Student: The target is a PqqD family protein from Eubacteriales.

Target sequence: MKYTKTISIDSLVRRAEYIDAADLNGEKVMMNLDKGRYFALNEVGSRIWDMMDRPLTVRDIVDAMTREYEIDEQSCAKEVLAFLGKMYDEELISVG

Starting binder: SKEELEEAKEKLEALMEKIREENADREEENEEQKRENGMPRYEIFDEDDQEFYDLLLKILSLQ

Here is the predicted structure of the unmutated complex.
């Protein structure tokens, strides 16, 4: 079932425990050892990565983002869901 | 040391920029409108690049 899991606004998400990220002036760069690929997150993506230090819902992330940035909730949810979906596909996060 | 950490970061940033420039002509469709602030974005570096790996590990060990 490598690509059938759907992340929704109520999904519980968290960083995968064995992924370490280098901090390049507020932006994260990381490698998944199993996939041998490197990811660089922009400032906003890195903020979301830091939020996932402990499990939280996608809704919690969207709520925090709408408080910190001037973005409407619907646009924020769409972008966050797309972002987290990719992170999940690349095994950088887990969904509980 | 702080100096070693900053040097490694500068080298990795430069390498990433070089790779971006090498790829810019091929990925123009999505970049122009969604690259800016306020949205979470990611880049994938698929290069089997020993320098990238060595720099990343060095930064992880020093930070």

Tutor: All structures and binding outcomes here are computer predictions, not measurements.

Student: With the starting binder as the reference, what does Tyr42Pro + Glu43Gln do?

Tutor: It is predicted to be harmless, with no real gain, so the reference stays. The binder shifts, and loop position 42 trades the target's Lys86 and Met87 for Val44, Ile48 and Glu79, keeping Phe83. Strand position 43 moves its backbone pairing from the target's Ala40 to Asn42. Hydrogen bonds lost elsewhere may offset the new contacts.

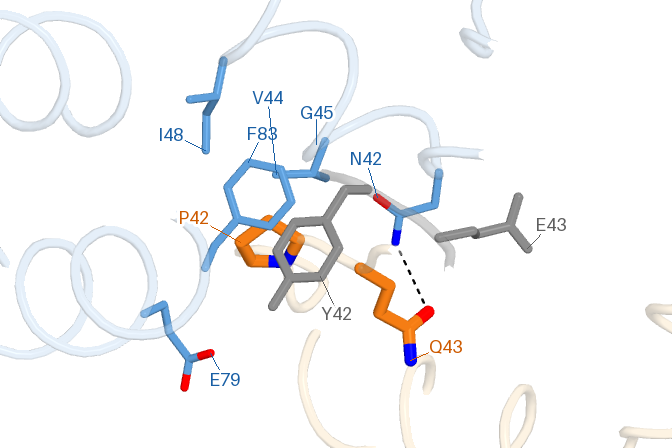
Tyr42Pro + Glu43Gln near the target's Asn42, Val44 and Phe83, with the old binder laid onto the new pose (old side chains gray, new ones orange, target residues blue). Only one of the repeated predictions is pictured each time, with dashes for its possible hydrogen bonds; only those that persist from model to model count as bonds in the text.

Student: What about Arg41Leu + Glu43Gln?

Tutor: The modelled interface deteriorates. Gln43 keeps the original backbone pairing, but Leu41 exchanges a salt bridge with the target's Glu79 for contact with Val44 and Phe83. The binder's neighbouring Pro40 also leaves the target's Val44 and Ile48, suggesting a disturbed loop.

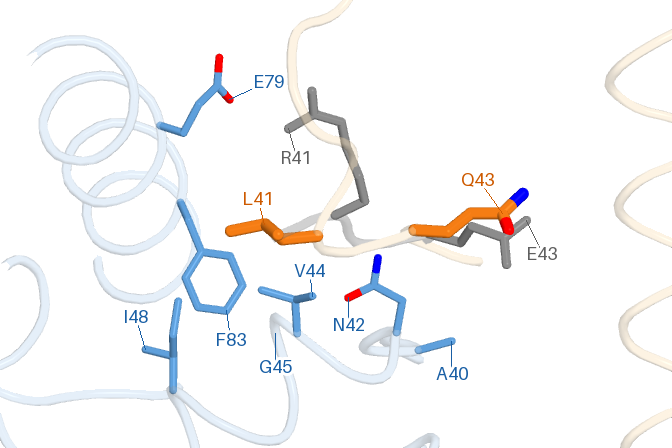
Arg41Leu + Glu43Gln with the target's Ala40, Asn42, Glu79 and Phe83.

Student: And Glu13Tyr + Arg41Lys?

Tutor: Predicted binding is about unchanged. In the first helix, Tyr13 loses contact with the target's Leu24 and only grazes Asn25. Lys41 drops the Glu79 salt bridge but preserves the hydrogen bonds to the target's Asn42, so that bridge seems dispensable here.

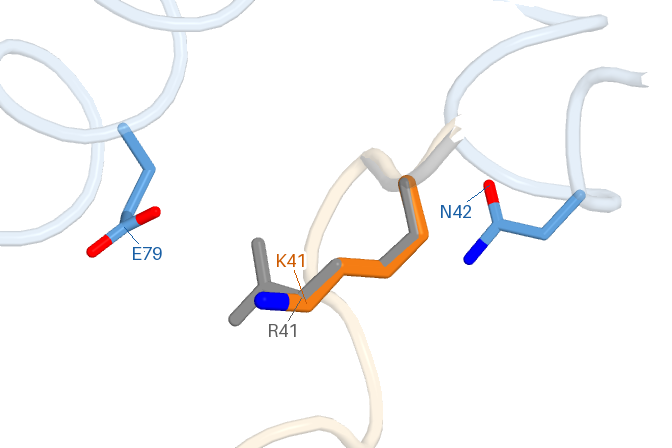
Arg41Lys beside the target's Asn42 and Glu79.

Student: How does Met39His + Ile44Ser fare?

Tutor: It is a far poorer predicted binder. His39, in the loop, loses the target's Ile71, while Ser44, in the strand, loses Arg37 and retains Phe39. Both replace hydrophobic side chains with more polar ones, so either could be responsible.

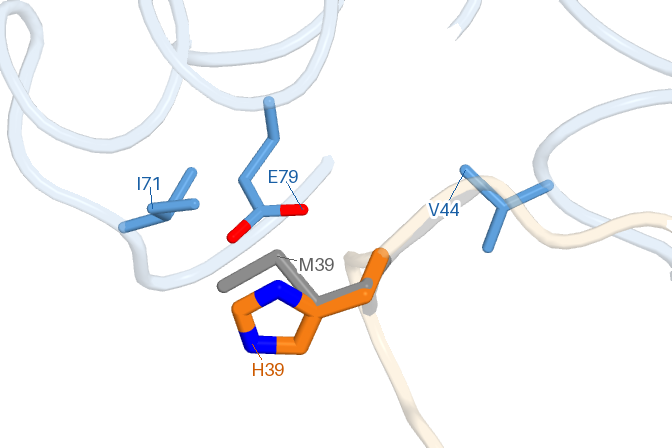
Met39His with the target's Val44, Ile71 and Glu79.

Student: What happens with Glu13Leu + Arg41Ala?

Tutor: The predicted effect is negative. Leu13 still touches the target's Leu24 but cannot hydrogen-bond to Asn25. Ala41 loses the salt bridge, and the binder's Pro40 again leaves the target's Val44 and Ile48, echoing the Leu41 variant.

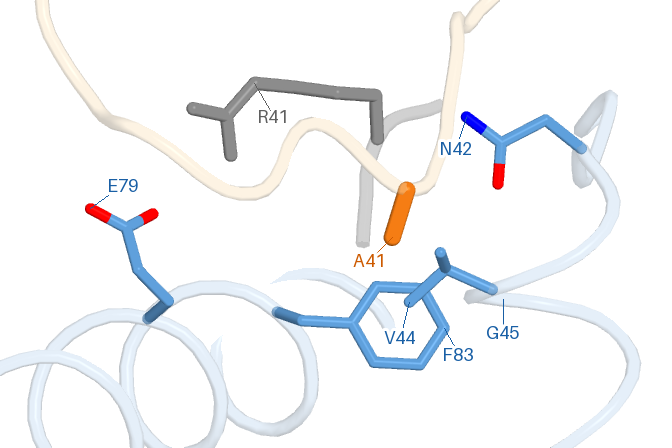
Arg41Ala near the target's Asn42, Glu79 and Phe83.

Student: And Glu43Leu + Gln63Leu?

Tutor: Predicted binding is much weaker, and the binder cannot be placed reliably. In the reference, Glu43 pairs with the backbone of the target's Ala40, and the terminal Gln63 hydrogen-bonds to the backbone of Ala21 and Asp23. Leucine's side chain cannot hydrogen-bond, which may matter at 63, but the cause is uncertain.

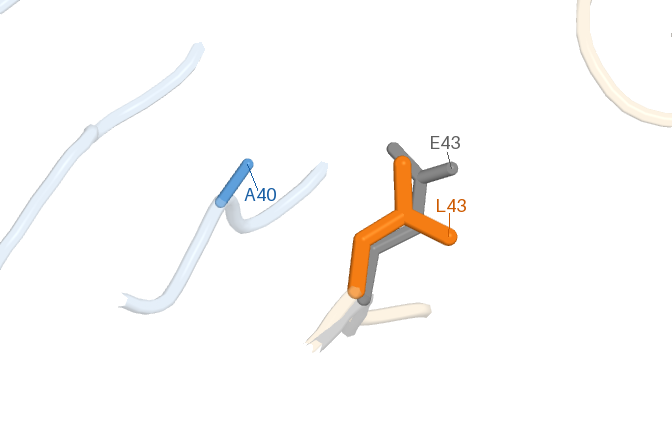
Glu43Leu with the target's Ala40.

Student: What does Leu60Val + Gln63Asn do?

Tutor: It is predicted to be harmful. Val60, in the last helix, keeps the target's Asp20 but loses Ala21 and Ala22, and Asn63 makes no lasting contact. Both side chains are shorter, so they probably fall short of this target strand.

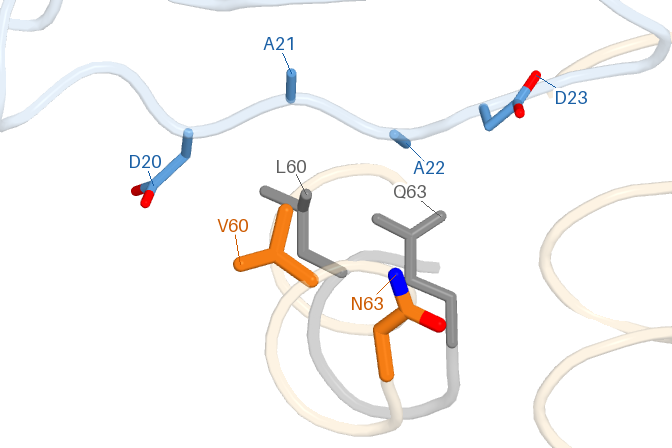
Leu60Val + Gln63Asn along the target's Asp20, Ala21, Ala22 and Asp23.

Student: What about Lys34Ala + Leu60Trp?

Tutor: This is a poorer predicted binder. Position 34, in the second helix, goes from no stable contact to brushing the target's Asn42. Trp60 loses the same alanines as valine did, suggesting that leucine's shape matters more than bulk.

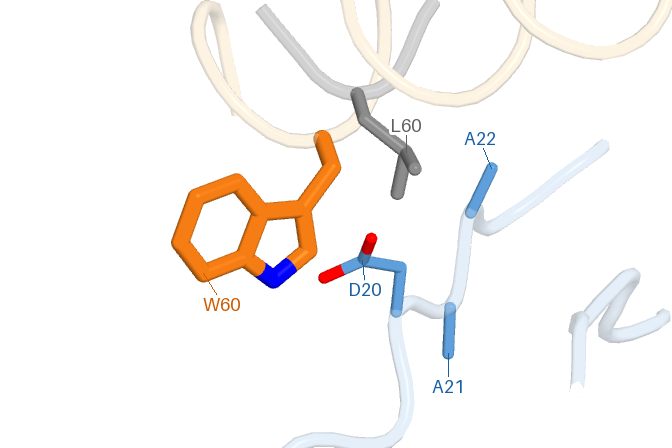
Leu60Trp beside the target's Asp20, Ala21 and Ala22.

Student: And Arg41Gln + Glu43Leu?

Tutor: Predicted binding is weaker. Leu43 retains the backbone pairing with the target's Ala40, so it does not by itself prevent docking. Gln41 keeps the Asn42 contacts and loses the Glu79 salt bridge, just as lysine did. Positive charge near Glu79 may therefore help even without a bridge, though the partner changes cloud the comparison.

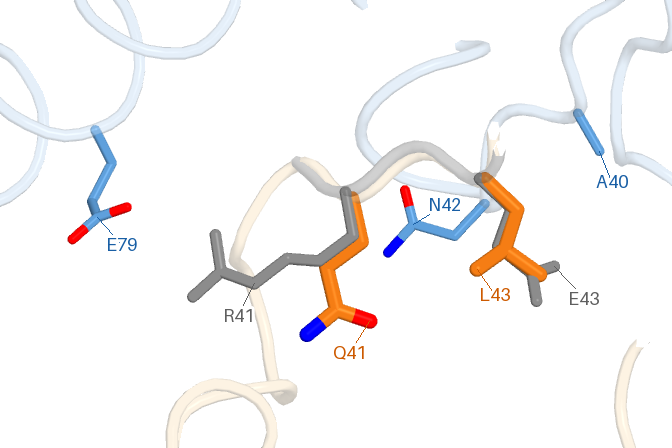
Arg41Gln + Glu43Leu with the target's Ala40, Asn42 and Glu79.

Student: How about Glu13Val + Phe45Asn?

Tutor: The modelled interface deteriorates. Val13 loses the hydrogen bond to the target's Asn25. Asn45, in the strand, stays against the target's Tyr38 and adds a hydrogen bond, but the binder's Leu56 loses that tyrosine. Removing the aromatic ring may loosen this hydrophobic cluster.

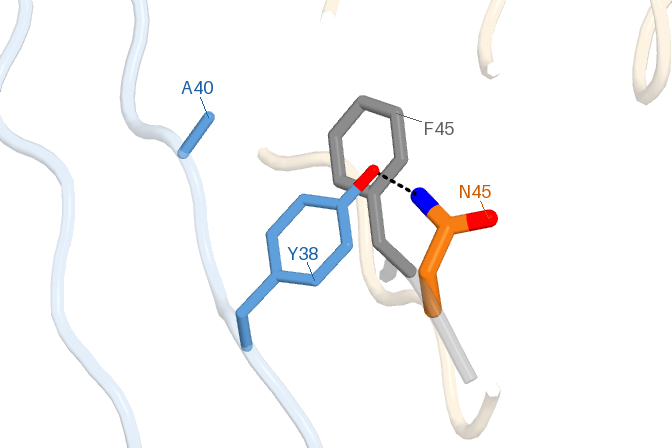
Phe45Asn near the target's Tyr38 and Ala40.

Student: What comes of Leu12Ile + Met16Lys?

Tutor: The predicted effect is strongly negative, with no dependable placement of the binder. These first-helix positions originally rest against the target's Leu24 and Val29, respectively. A charge beside valine could be costly, as could isoleucine's different branching in a helix.

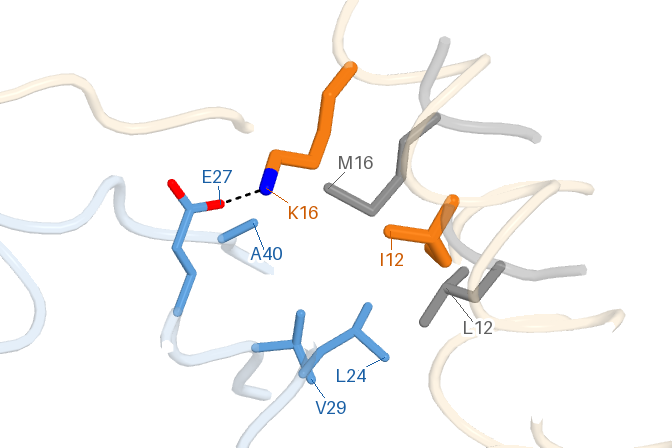
Leu12Ile + Met16Lys with the target's Leu24, Glu27 and Val29.

Student: And Tyr42Pro + Tyr53Lys?

Tutor: This is a better predicted binder and becomes the reference. The binder shifts again, seating the compact, nonpolar Pro42 against the target's Val44, Ile48, Glu79 and Phe83. In the last helix, position 53 moves from the target's Met31 to Tyr38, and the binder's Arg20 gains a salt bridge with the target's Glu27. Proline brought no gain alongside Gln43, so it cannot take sole credit.

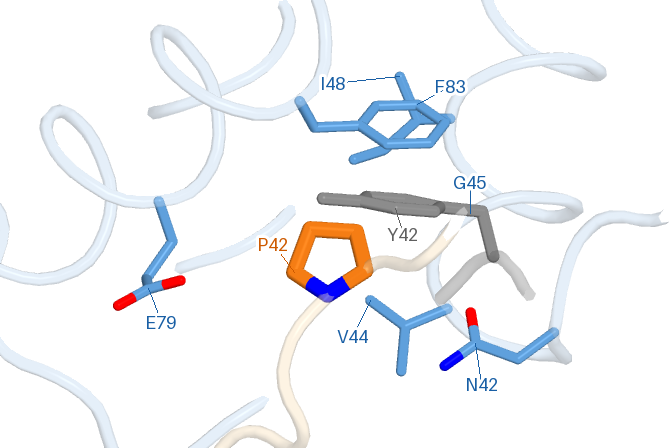
Tyr42Pro among the target's Val44, Ile48, Glu79 and Phe83, with the old binder laid onto the new pose.

Student: From that reference, what does Arg20Gln + Phe52Tyr do?

Tutor: The predicted effect is neutral, and neither change is kept. Gln20, in the first helix, gives up the salt bridge. Tyr52, in the last, retains the target's Val29 and Tyr38 and adds a hydrogen bond to the backbone of Phe39. These may cancel, or both may matter little.

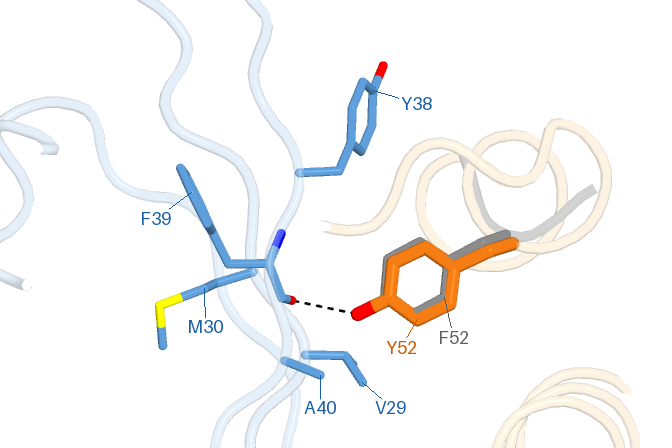
Phe52Tyr with the target's Val29, Tyr38 and Phe39.

Student: What about Asn37Met + Ile44Val?

Tutor: Predicted binding is far weaker, and no trustworthy arrangement emerges. In the reference, Asn37 in the second helix touches the target's Ile71, while Ile44 lies against Phe39, Leu41, Lys86 and Met87. Valine may underfill that site, although Met37 could also be to blame.

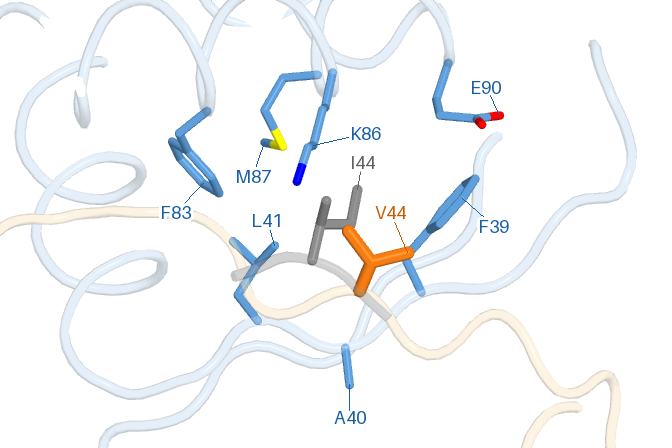
Ile44Val near the target's Phe39, Leu41, Lys86 and Met87, with the variant laid onto the earlier design's pose.

Student: And Glu43Gln + Asp46Glu?

Tutor: The modelled interface improves, making this the new reference. Gln43 keeps its backbone pairing with the target's Asn42 and adds a hydrogen bond through its amide. Glu46, in the strand, preserves the salt bridge with the target's Arg37 and contact with Phe39, despite nearing the like-charged Glu90. The binder's Ile44 also reaches the target's Phe83. Either change could contribute.

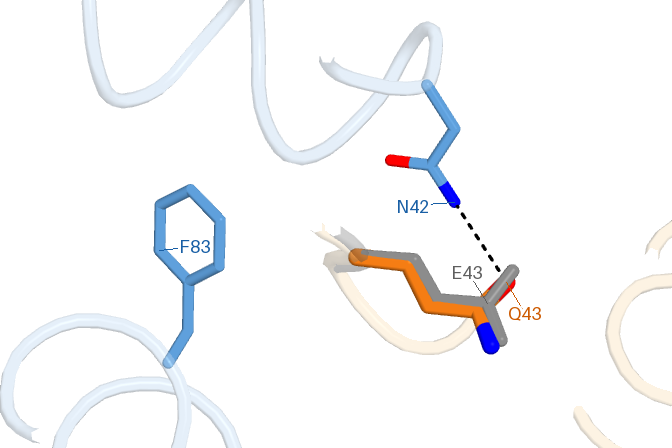
Glu43Gln with the target's Asn42 and Phe83.

Student: What happens with Leu56Ala + Ile59Val?

Tutor: It is predicted to be harmless but no better, so the reference stands. In the last helix, Ala56 swaps the target's Val29 and Met30 for Tyr38, and position 59 was already marginal. The binder's Leu12 and Leu60 pick up the target's Val29 and Ala22, respectively, perhaps compensating.

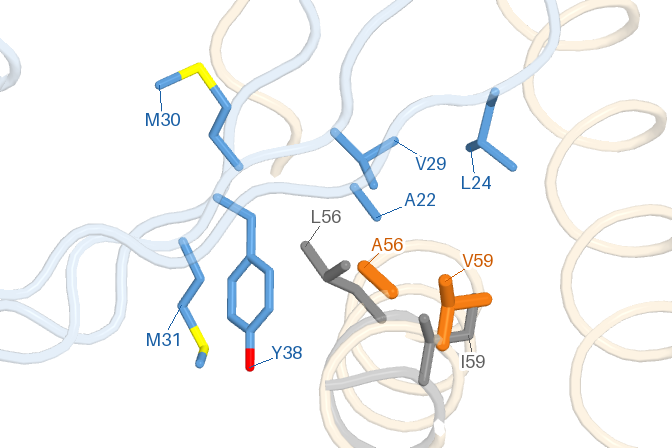
Leu56Ala + Ile59Val near the target's Ala22, Val29, Met30 and Tyr38.

Student: And Glu46Asp + Glu47Asp?

Tutor: The modelled interface deteriorates sharply. Asp46 retains the salt bridge with the target's Arg37, but Asp47, just past the strand, loses its backbone pairing with Tyr38. The binder's Ile44 and Leu57 also lose the target's Phe83 and Tyr38, respectively. Earlier references tolerated Asp46, so fraying at 47 is the likelier explanation.

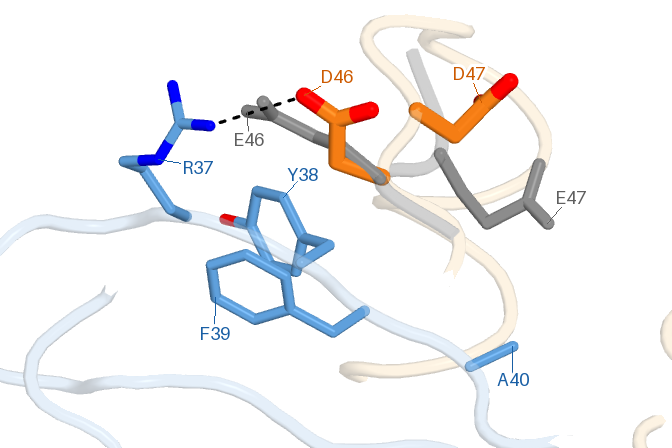
Glu46Asp + Glu47Asp along the target's Arg37, Tyr38 and Phe39.

Student: Which design is best overall?

Tutor: The one carrying Tyr42Pro + Glu43Gln + Asp46Glu + Tyr53Lys, a far better predicted binder than the start, with a confidently modelled interface.

Final sequence: SKEELEEAKEKLEALMEKIREENADREEENEEQKRENGMPRPQIFEEDDQEFKDLLLKILSLQ

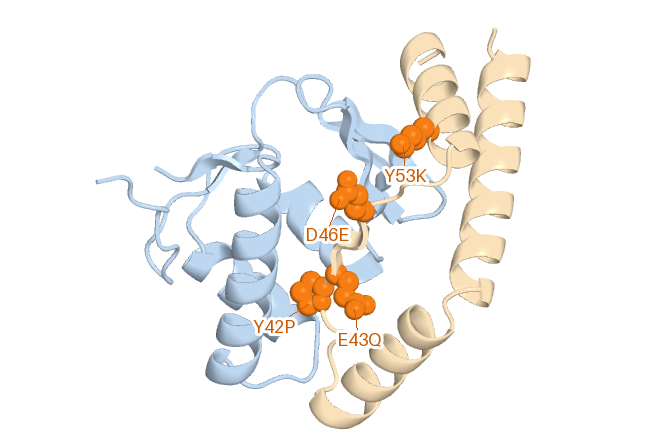
The final complex, with the target pale blue, the binder pale orange and side chains that differ from the start as orange spheres.

Student: What does this target want from a binder?

Tutor: The predictions favor backbone pairing from binder positions 43, 45 and 47 to the target's Asn42, Ala40 and Tyr38. Around it, they favor hydrophobic side chains: Met39 and Pro42 against the target's helices, and Ile44 filling the site by its Phe39, Phe83 and Met87. The preferred polar partners are a positive residue at 41 near the target's Glu79, glutamine at 43 for Asn42, and an acid at 46 for Arg37.

On the flanking helices, they favor nonpolar Leu12 and Met16 against the target's Leu24 and Val29, an aromatic at 52 and Lys53 by its Tyr38, and Leu60 and Gln63 reaching its Ala21. Positions 56 and 59 tolerate trimming.

Since changes came in pairs, individual lessons remain inferences, but the predictions argue against removing the charge at 41, shrinking 44, shortening 47 or 63, resizing 60, and putting polar side chains at 16, 39 or 45.